The target is the N-terminal domain of a disease resistance protein from the grass family, Poaceae. Its binding site is a helical surface where hydrophobic side chains lie among charged ones.

Target sequence: MARSMLGGAISKAASAAAAELSLVMGVQKDIWFIKDELKTMQAFLAAAEATKNRDMLLKVWAEQVRDLSYNIEDCLDEFMVHVRSQSLTKRLMKLKDRRRIAIQIRNLKARVEEVSSRNARYNLIKTILQD

The starting design, an 85-residue minibinder: SSEIENLNEILKALIKFLIALLFFFKFDADGDDDDDDDFDDFYSDFKDDDDFEDFDFDDYDSKADFALAVAEFYFRKGKRLLRSN

Here is the predicted structure of the unmutated complex.
Amino acid sequence: MARSMLGGAISKAASAAAAELSLVMGVQKDIWFIKDELKTMQAFLAAAEATKNRDMLLKVWAEQVRDLSYNIEDCLDEFMVHVRSQSLTKRLMKLKDRRRIAIQIRNLKARVEEVSSRNARYNLIKTILQD
Amino acid sequence: SSEIENLNEILKALIKFLIALLFFFKFDADGDDDDDDDFDDFYSDFKDDDDFEDFDFDDYDSKADFALAVAEFYFRKGKRLLRSN
Repeated sequence: MARSMLGGAISKAASAAAAELSLVMGVQKDIWFIKDELKTMQAFLAAAEATKNRDMLLKVWAEQVRDLSYNIEDCLDEFMVHVRSQSLTKRLMKLKDRRRIAIQIRNLKARVEEVSSRNARYNLIKTILQD
Repeated sequence: SSEIENLNEILKALIKFLIALLFFFKFDADGDDDDDDDFDDFYSDFKDDDDFEDFDFDDYDSKADFALAVAEFYFRKGKRLLRSN
């Protein structure tokens, strides 16, 4: 019976390690997506600056980007504290903390995508193309 | 115009933070056995920024620790810029 419980514990640890690796791979994809969307927002800012209808659209869009940047700060503040703590003590992060942080990053990705899609659909691209 | 320039500086800092974080996860997953090509790629993404010149890899125990320190720096820079406005 002790051998069976030890085998079960080893199998559960291996499953937890596999789940943690999958979360890390998903977090990397989400971070890459967010980075690419922020670069696109920079390009839209530059293009909007050049248009003749820029004042009202840039004001509304800039407020949305600033609000999104605050949401990014709030989500990542806790992430940076946890990642720094794990780096200072040992290489292995606690699985629970990594999973929680990965979920927060995935939620942030969804928010970034919503803002980017709304701005692209609403009028900013049409304003740029009309020039 | 100064609002656009301020937003662009915030976005640049956050983008550099995310790039450094991507390298941190890569180096942390691969360990210390990575070849120098990946580390050269990391440096090339940051070498044009004067703020990056103060980082010295010899001050850090691993490539992952170095990338994390760079990520923390640009995260703090983004926070400072965001809060000052």

The binder meets this site mainly through its first and fourth helices. All structures and binding effects described here are computed, not measured. Each mutant is made from the running best and compared with it.

Changing leucine 18 to isoleucine sends computed binding down, and no reliable pose is found. In the first helix, the leucine rests against the target's Ile31, Ile34 and Lys35. Isoleucine is equally hydrophobic but branches nearer the backbone, so shape probably matters here.

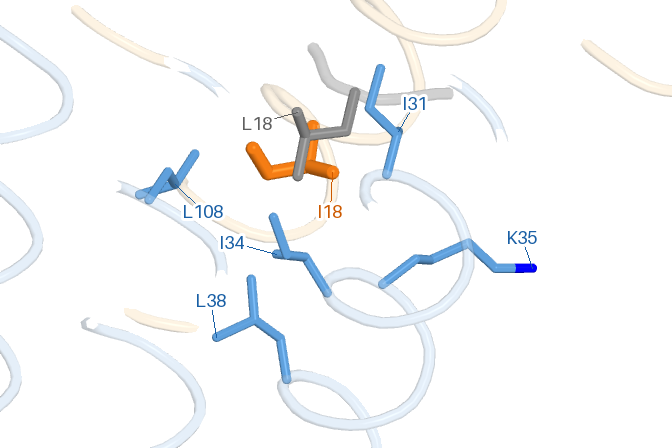
Leucine 18 to isoleucine near the target's Ile31, Ile34 and Lys35, with the old side chain gray, the new one orange and target residues blue. Throughout, dashed lines are the polar contacts of just the one model drawn; some don't hold up in repeat predictions, and the text doesn't count them.

With lysine 12 changed to aspartate, computed binding goes up sharply, and this mutant becomes the running best. Both side chains only graze the target's Gln42, so direct contacts do not explain the gain. Reversing the charge may suit the target's lysines along this helix, Lys35 and Lys39.

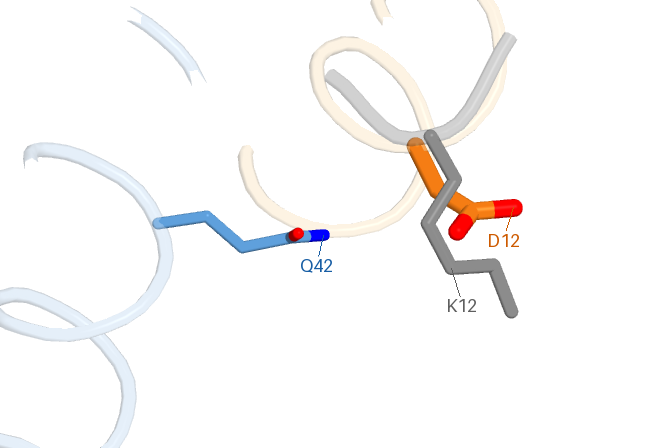
Lysine 12 to aspartate beside the target's Gln42.

Together, isoleucine 4 to tyrosine and leucine 82 to valine lower computed binding. The tyrosine keeps the target's Leu45 and Glu49 and adds Ala46. In the fourth helix, the shorter valine gives up the target's Ser69, Tyr70 and Glu73 for Arg66. Either change could be responsible.

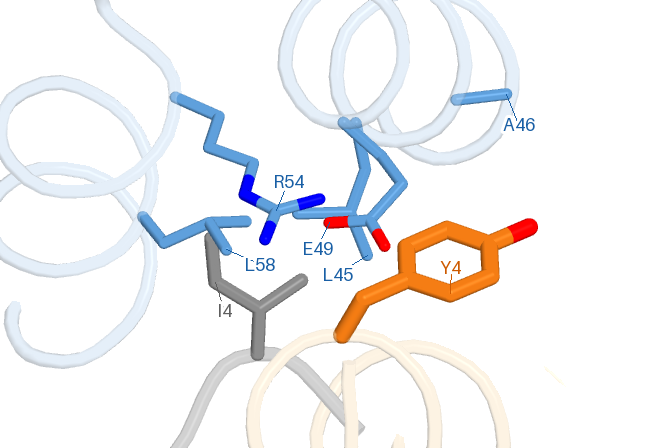
Isoleucine 4 to tyrosine near the target's Leu45, Ala46 and Glu49.

Phenylalanine 17 to tyrosine, paired with leucine 68 to glutamine, also takes computed binding down. Position 17 still touches the target's Leu76 and Met80, while the glutamine stays against Val83 and adds a hydrogen bond to its backbone. Both changes bring polar groups to hydrophobic partners, which may cost more than the bond returns.

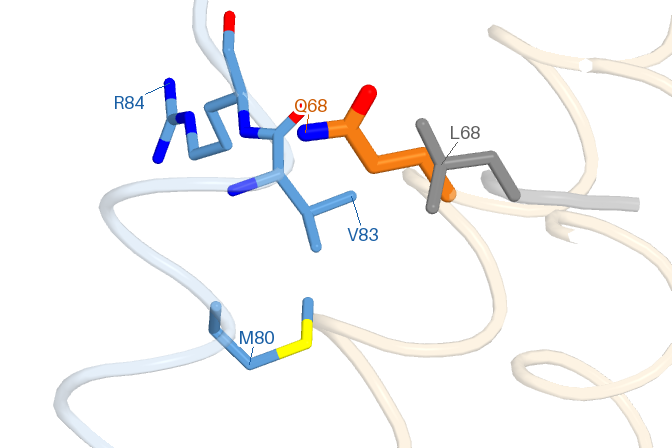
Leucine 68 to glutamine by the target's Met80, Val83 and Arg84.

When phenylalanine 25 changes to asparagine and aspartate 28 to glutamate, computed binding falls steeply. The ring's packing against the target's Gln28, Ile31 and Phe79 gives way to a hydrogen bond with Gln28. Binder position 28 has no lasting contact in either form, making the lost ring the likelier cause.

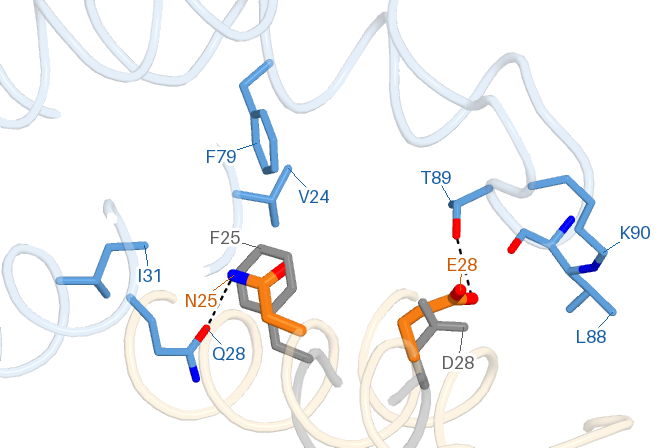
Phenylalanine 25 to asparagine and aspartate 28 to glutamate, with the target's Gln28, Ile31 and Phe79.

Isoleucine 15 to methionine brings a large drop in computed binding and leaves the pose uncertain. The isoleucine fits against the target's Leu38, Lys39 and Gln42, where a longer, more flexible chain may settle poorly.

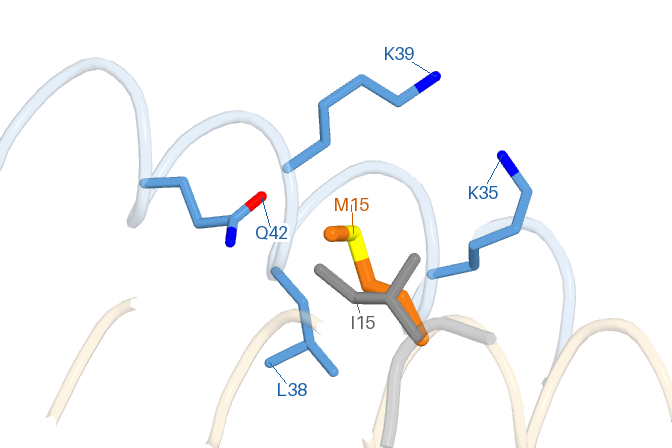
Isoleucine 15 to methionine among the target's Leu38, Lys39 and Gln42.

Changing glutamate 3 to serine and leucine 21 to glutamine drives computed binding far down, without a dependable pose. The glutamate only brushes the target's Arg66, whereas the leucine lies against Phe79. Losing that hydrophobic contact is a plausible cause, though the two changes are not separated.

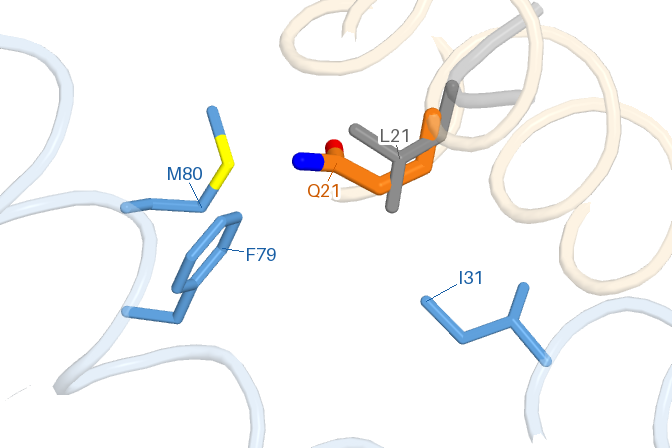
Leucine 21 to glutamine near the target's Ile31, Phe79 and Met80.

For leucine 68 to proline, computed binding goes down. Contact with the target's Val83 survives, but proline cannot donate a backbone hydrogen bond and may distort the fourth helix. Like glutamine, it also offers less hydrophobic surface than leucine.

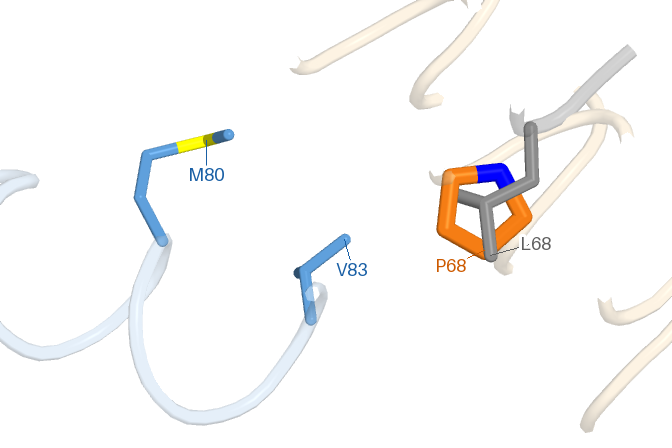
Leucine 68 to proline beside the target's Met80 and Val83.

Phenylalanine 75 to tyrosine lowers computed binding. The original ring, on the fourth helix, touches the target's Glu73, Leu76, Asp77 and Met80. Tyrosine keeps Leu76 and Met80 and hydrogen-bonds to Asp77, but loses Glu73, so the new bond seems to come at the expense of packing.

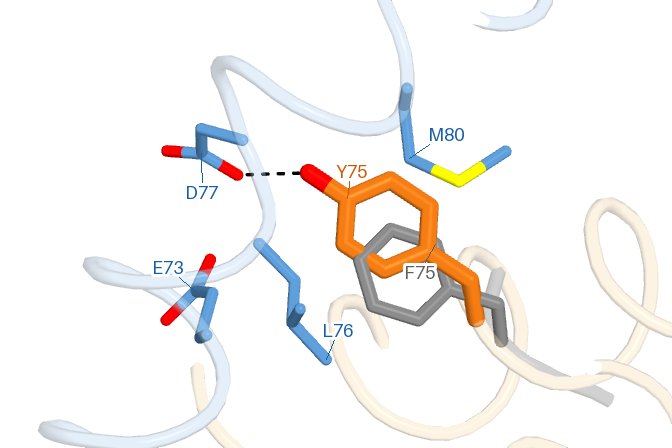
Phenylalanine 75 to tyrosine with the target's Glu73, Leu76, Asp77 and Met80.

With phenylalanine 25 changed to tyrosine, computed binding declines, although the ring still meets the target's Gln28, Ile31 and Phe79. These contacts do not explain the loss, but the added hydroxyl may be unwelcome in largely hydrophobic surroundings.

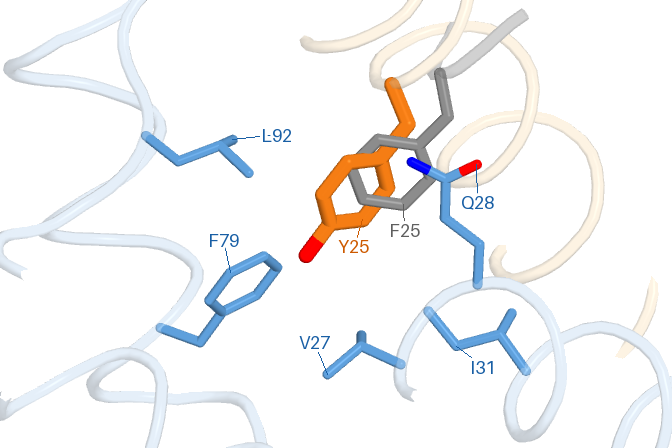
Phenylalanine 25 to tyrosine against the target's Gln28, Ile31 and Phe79.

Changing phenylalanine 25 to lysine cuts computed binding sharply, and the binder cannot be placed with confidence. A flexible, charged chain replaces the ring that covered the target's Ile31 and Phe79. Alongside the asparagine and tyrosine mutants, this suggests a preference for a large nonpolar group.

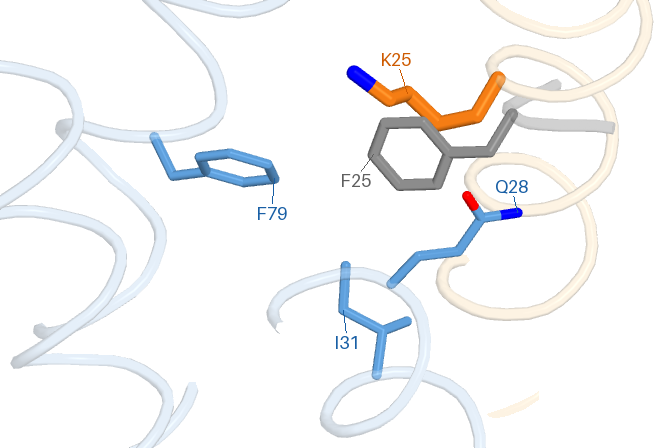
Phenylalanine 25 to lysine near the target's Gln28, Ile31 and Phe79.

Aspartate 38 to phenylalanine, together with leucine 82 to arginine, raises computed binding, and both changes enter the running best. Binder position 38, in the second helix, has no persistent target contact before or after. The arginine keeps the leucine's contact with the target's Tyr70 and forms salt bridges to Glu73 and Asp74. This charge pairing is a likely explanation, but the phenylalanine may contribute indirectly.

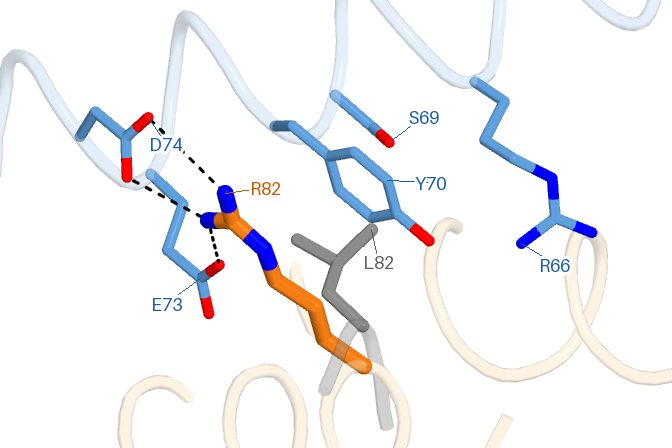
Leucine 82 to arginine by the target's Tyr70, Glu73 and Asp74.

In this new background, phenylalanine 75 to tyrosine leaves computed binding about level and is not kept. The tyrosine again hydrogen-bonds to the target's Asp77 and touches Met80, but loses Glu73 and Leu76. In neither background does the hydroxyl bring a net predicted gain.

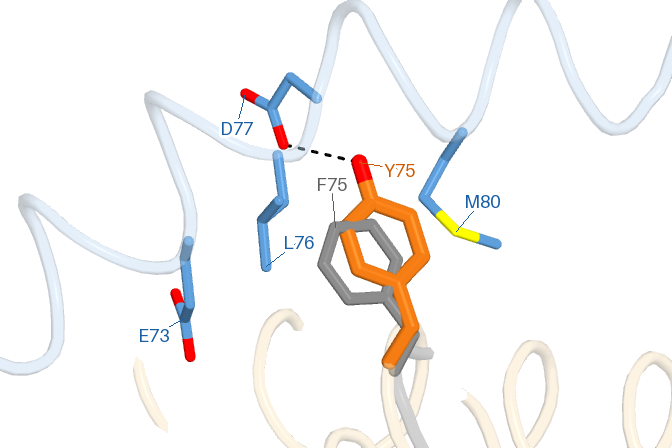
Phenylalanine 75 to tyrosine among the target's Glu73, Leu76, Asp77 and Met80.

When leucine 18 changes to glutamine and phenylalanine 24 to methionine, computed binding goes down. The glutamine retains the target's Ile31 and Lys35, while position 24 moves from no regular contact to a glancing one with Val83. The pair is not separated, but position 18 may need leucine's nonpolar character as well as its shape.

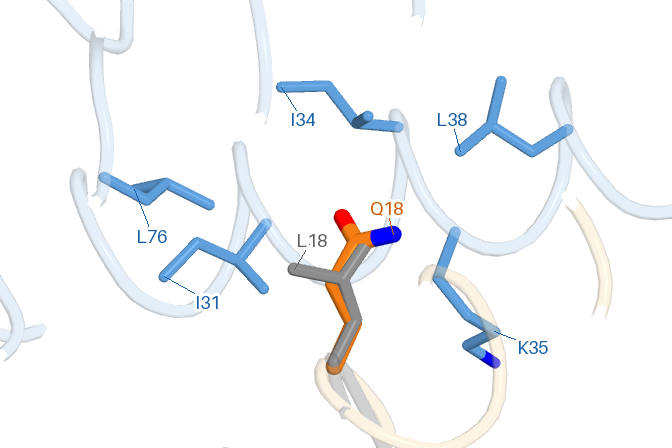
Leucine 18 to glutamine near the target's Ile31, Ile34 and Lys35.

Isoleucine 19 to lysine with phenylalanine 24 to lysine makes little difference to computed binding, and the running best stands. Lys19 preserves contact with the target's Lys35, though it nears the like charge of Lys39, and Lys24 only skims Val83. Both binder positions appear peripheral enough to tolerate charge.

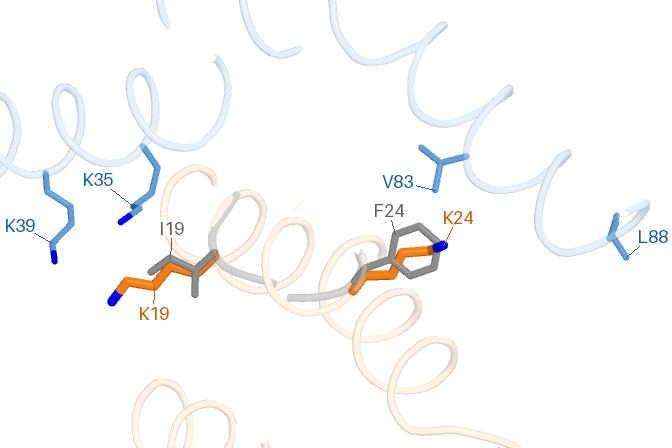
Isoleucine 19 to lysine and phenylalanine 24 to lysine, with the target's Lys35, Lys39 and Val83.

Leucine 7 to tryptophan, combined with leucine 14 to valine, pulls computed binding far down. Of the target's Leu45, Ala62, Val65 and Arg66, position 7 retains only Arg66. The valine keeps the target's Leu38 and Ile72 but loses Ser69. The tryptophan may be too bulky, the valine too short, or both.

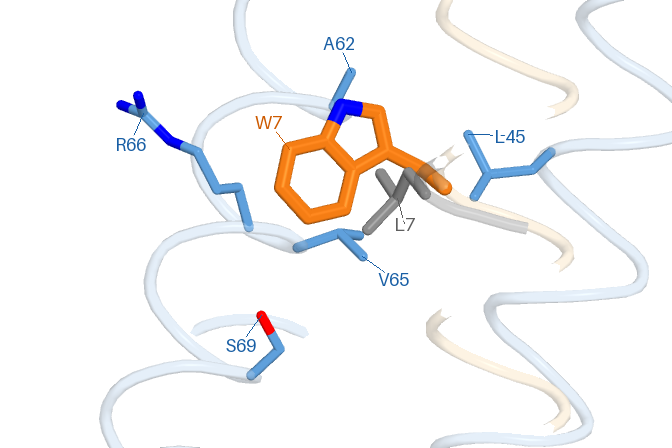
Leucine 7 to tryptophan by the target's Leu45, Ala62, Val65 and Arg66.

With isoleucine 15 changed to glutamine and arginine 82 back to leucine, computed binding drops heavily. The glutamine still touches the target's Leu38 and Lys39 and hydrogen-bonds to Gln42, but puts a polar group beside a hydrophobic partner. The leucine regains its earlier packing and forfeits both salt bridges. Either could account for the fall.

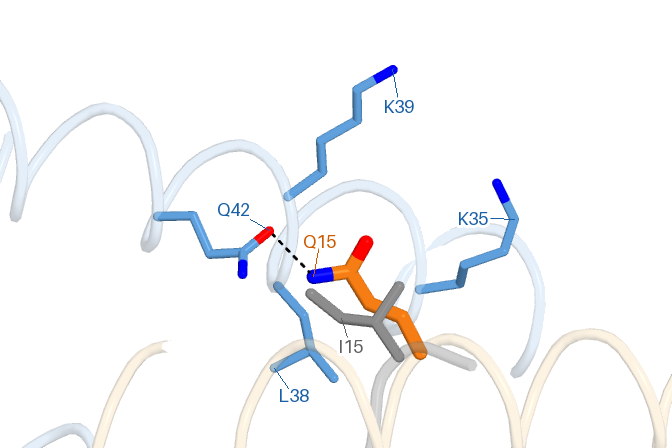
Isoleucine 15 to glutamine among the target's Leu38, Lys39 and Gln42.

Arginine 82 to phenylalanine, on its own, sends computed binding steeply down. The ring lies against the target's Val65, Arg66 and Ser69, abandoning Tyr70 and the salt bridges to Glu73 and Asp74. This supports the inference that positive charge serves position 82 better than hydrophobic bulk.

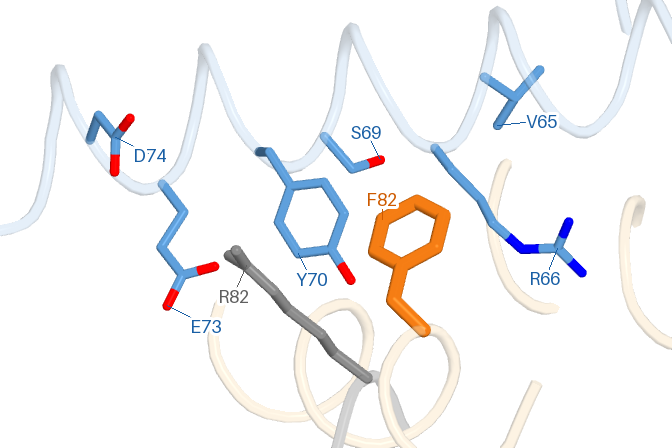
Arginine 82 to phenylalanine with the target's Val65, Arg66, Ser69, Glu73 and Asp74.

Changing lysine 79 to arginine holds computed binding roughly steady and is not carried forward. The arginine keeps the salt bridge to the target's Asp77, adds one to Asp74 and hydrogen-bonds to the backbone of Glu73. The extra contacts bring no clear benefit, perhaps because lysine already supplies the charge.

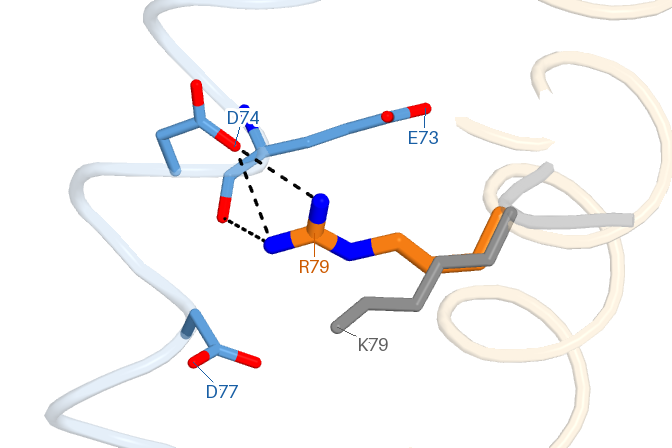
Lysine 79 to arginine near the target's Glu73, Asp74 and Asp77.

The best design overall carries lysine 12 to aspartate, aspartate 38 to phenylalanine and leucine 82 to arginine. Its computed binding is far above that of the start, and its interface is predicted with confidence.

Its sequence: SSEIENLNEILDALIKFLIALLFFFKFDADGDDDDDDFFDDFYSDFKDDDDFEDFDFDDYDSKADFALAVAEFYFRKGKRLRRSN

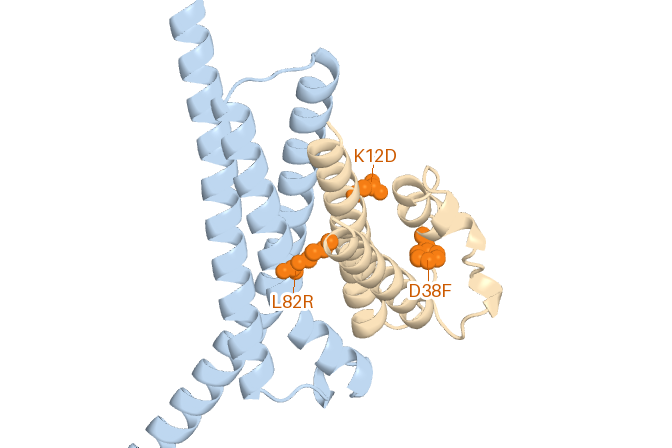
The final complex, with the target pale blue, the binder pale orange and the side chains that differ from the start as orange spheres.

Against this target, the predictions favor a closely fitted hydrophobic face on the binder's first helix. The clearest preferences are isoleucine at 15 against the target's Leu38, leucine at 18 against Ile31, and phenylalanine at 25 against Ile31 and Phe79. The binder's Leu7, Leu14, Phe17 and Leu21 extend this face, though they are changed only in paired mutants. Aspartate is favored over lysine at 12, while 19 and 24 appear tolerant.

On the fourth helix, the predictions favor leucine at 68 and phenylalanine at 75, followed by positive charge facing the target's Glu73, Asp74 and Asp77: lysine or arginine at 79, and arginine at 82. They argue against altering the shape of well-fitted side chains, trading hydrophobic packing for a hydrogen bond, placing proline at 68, or giving up the charge at 82.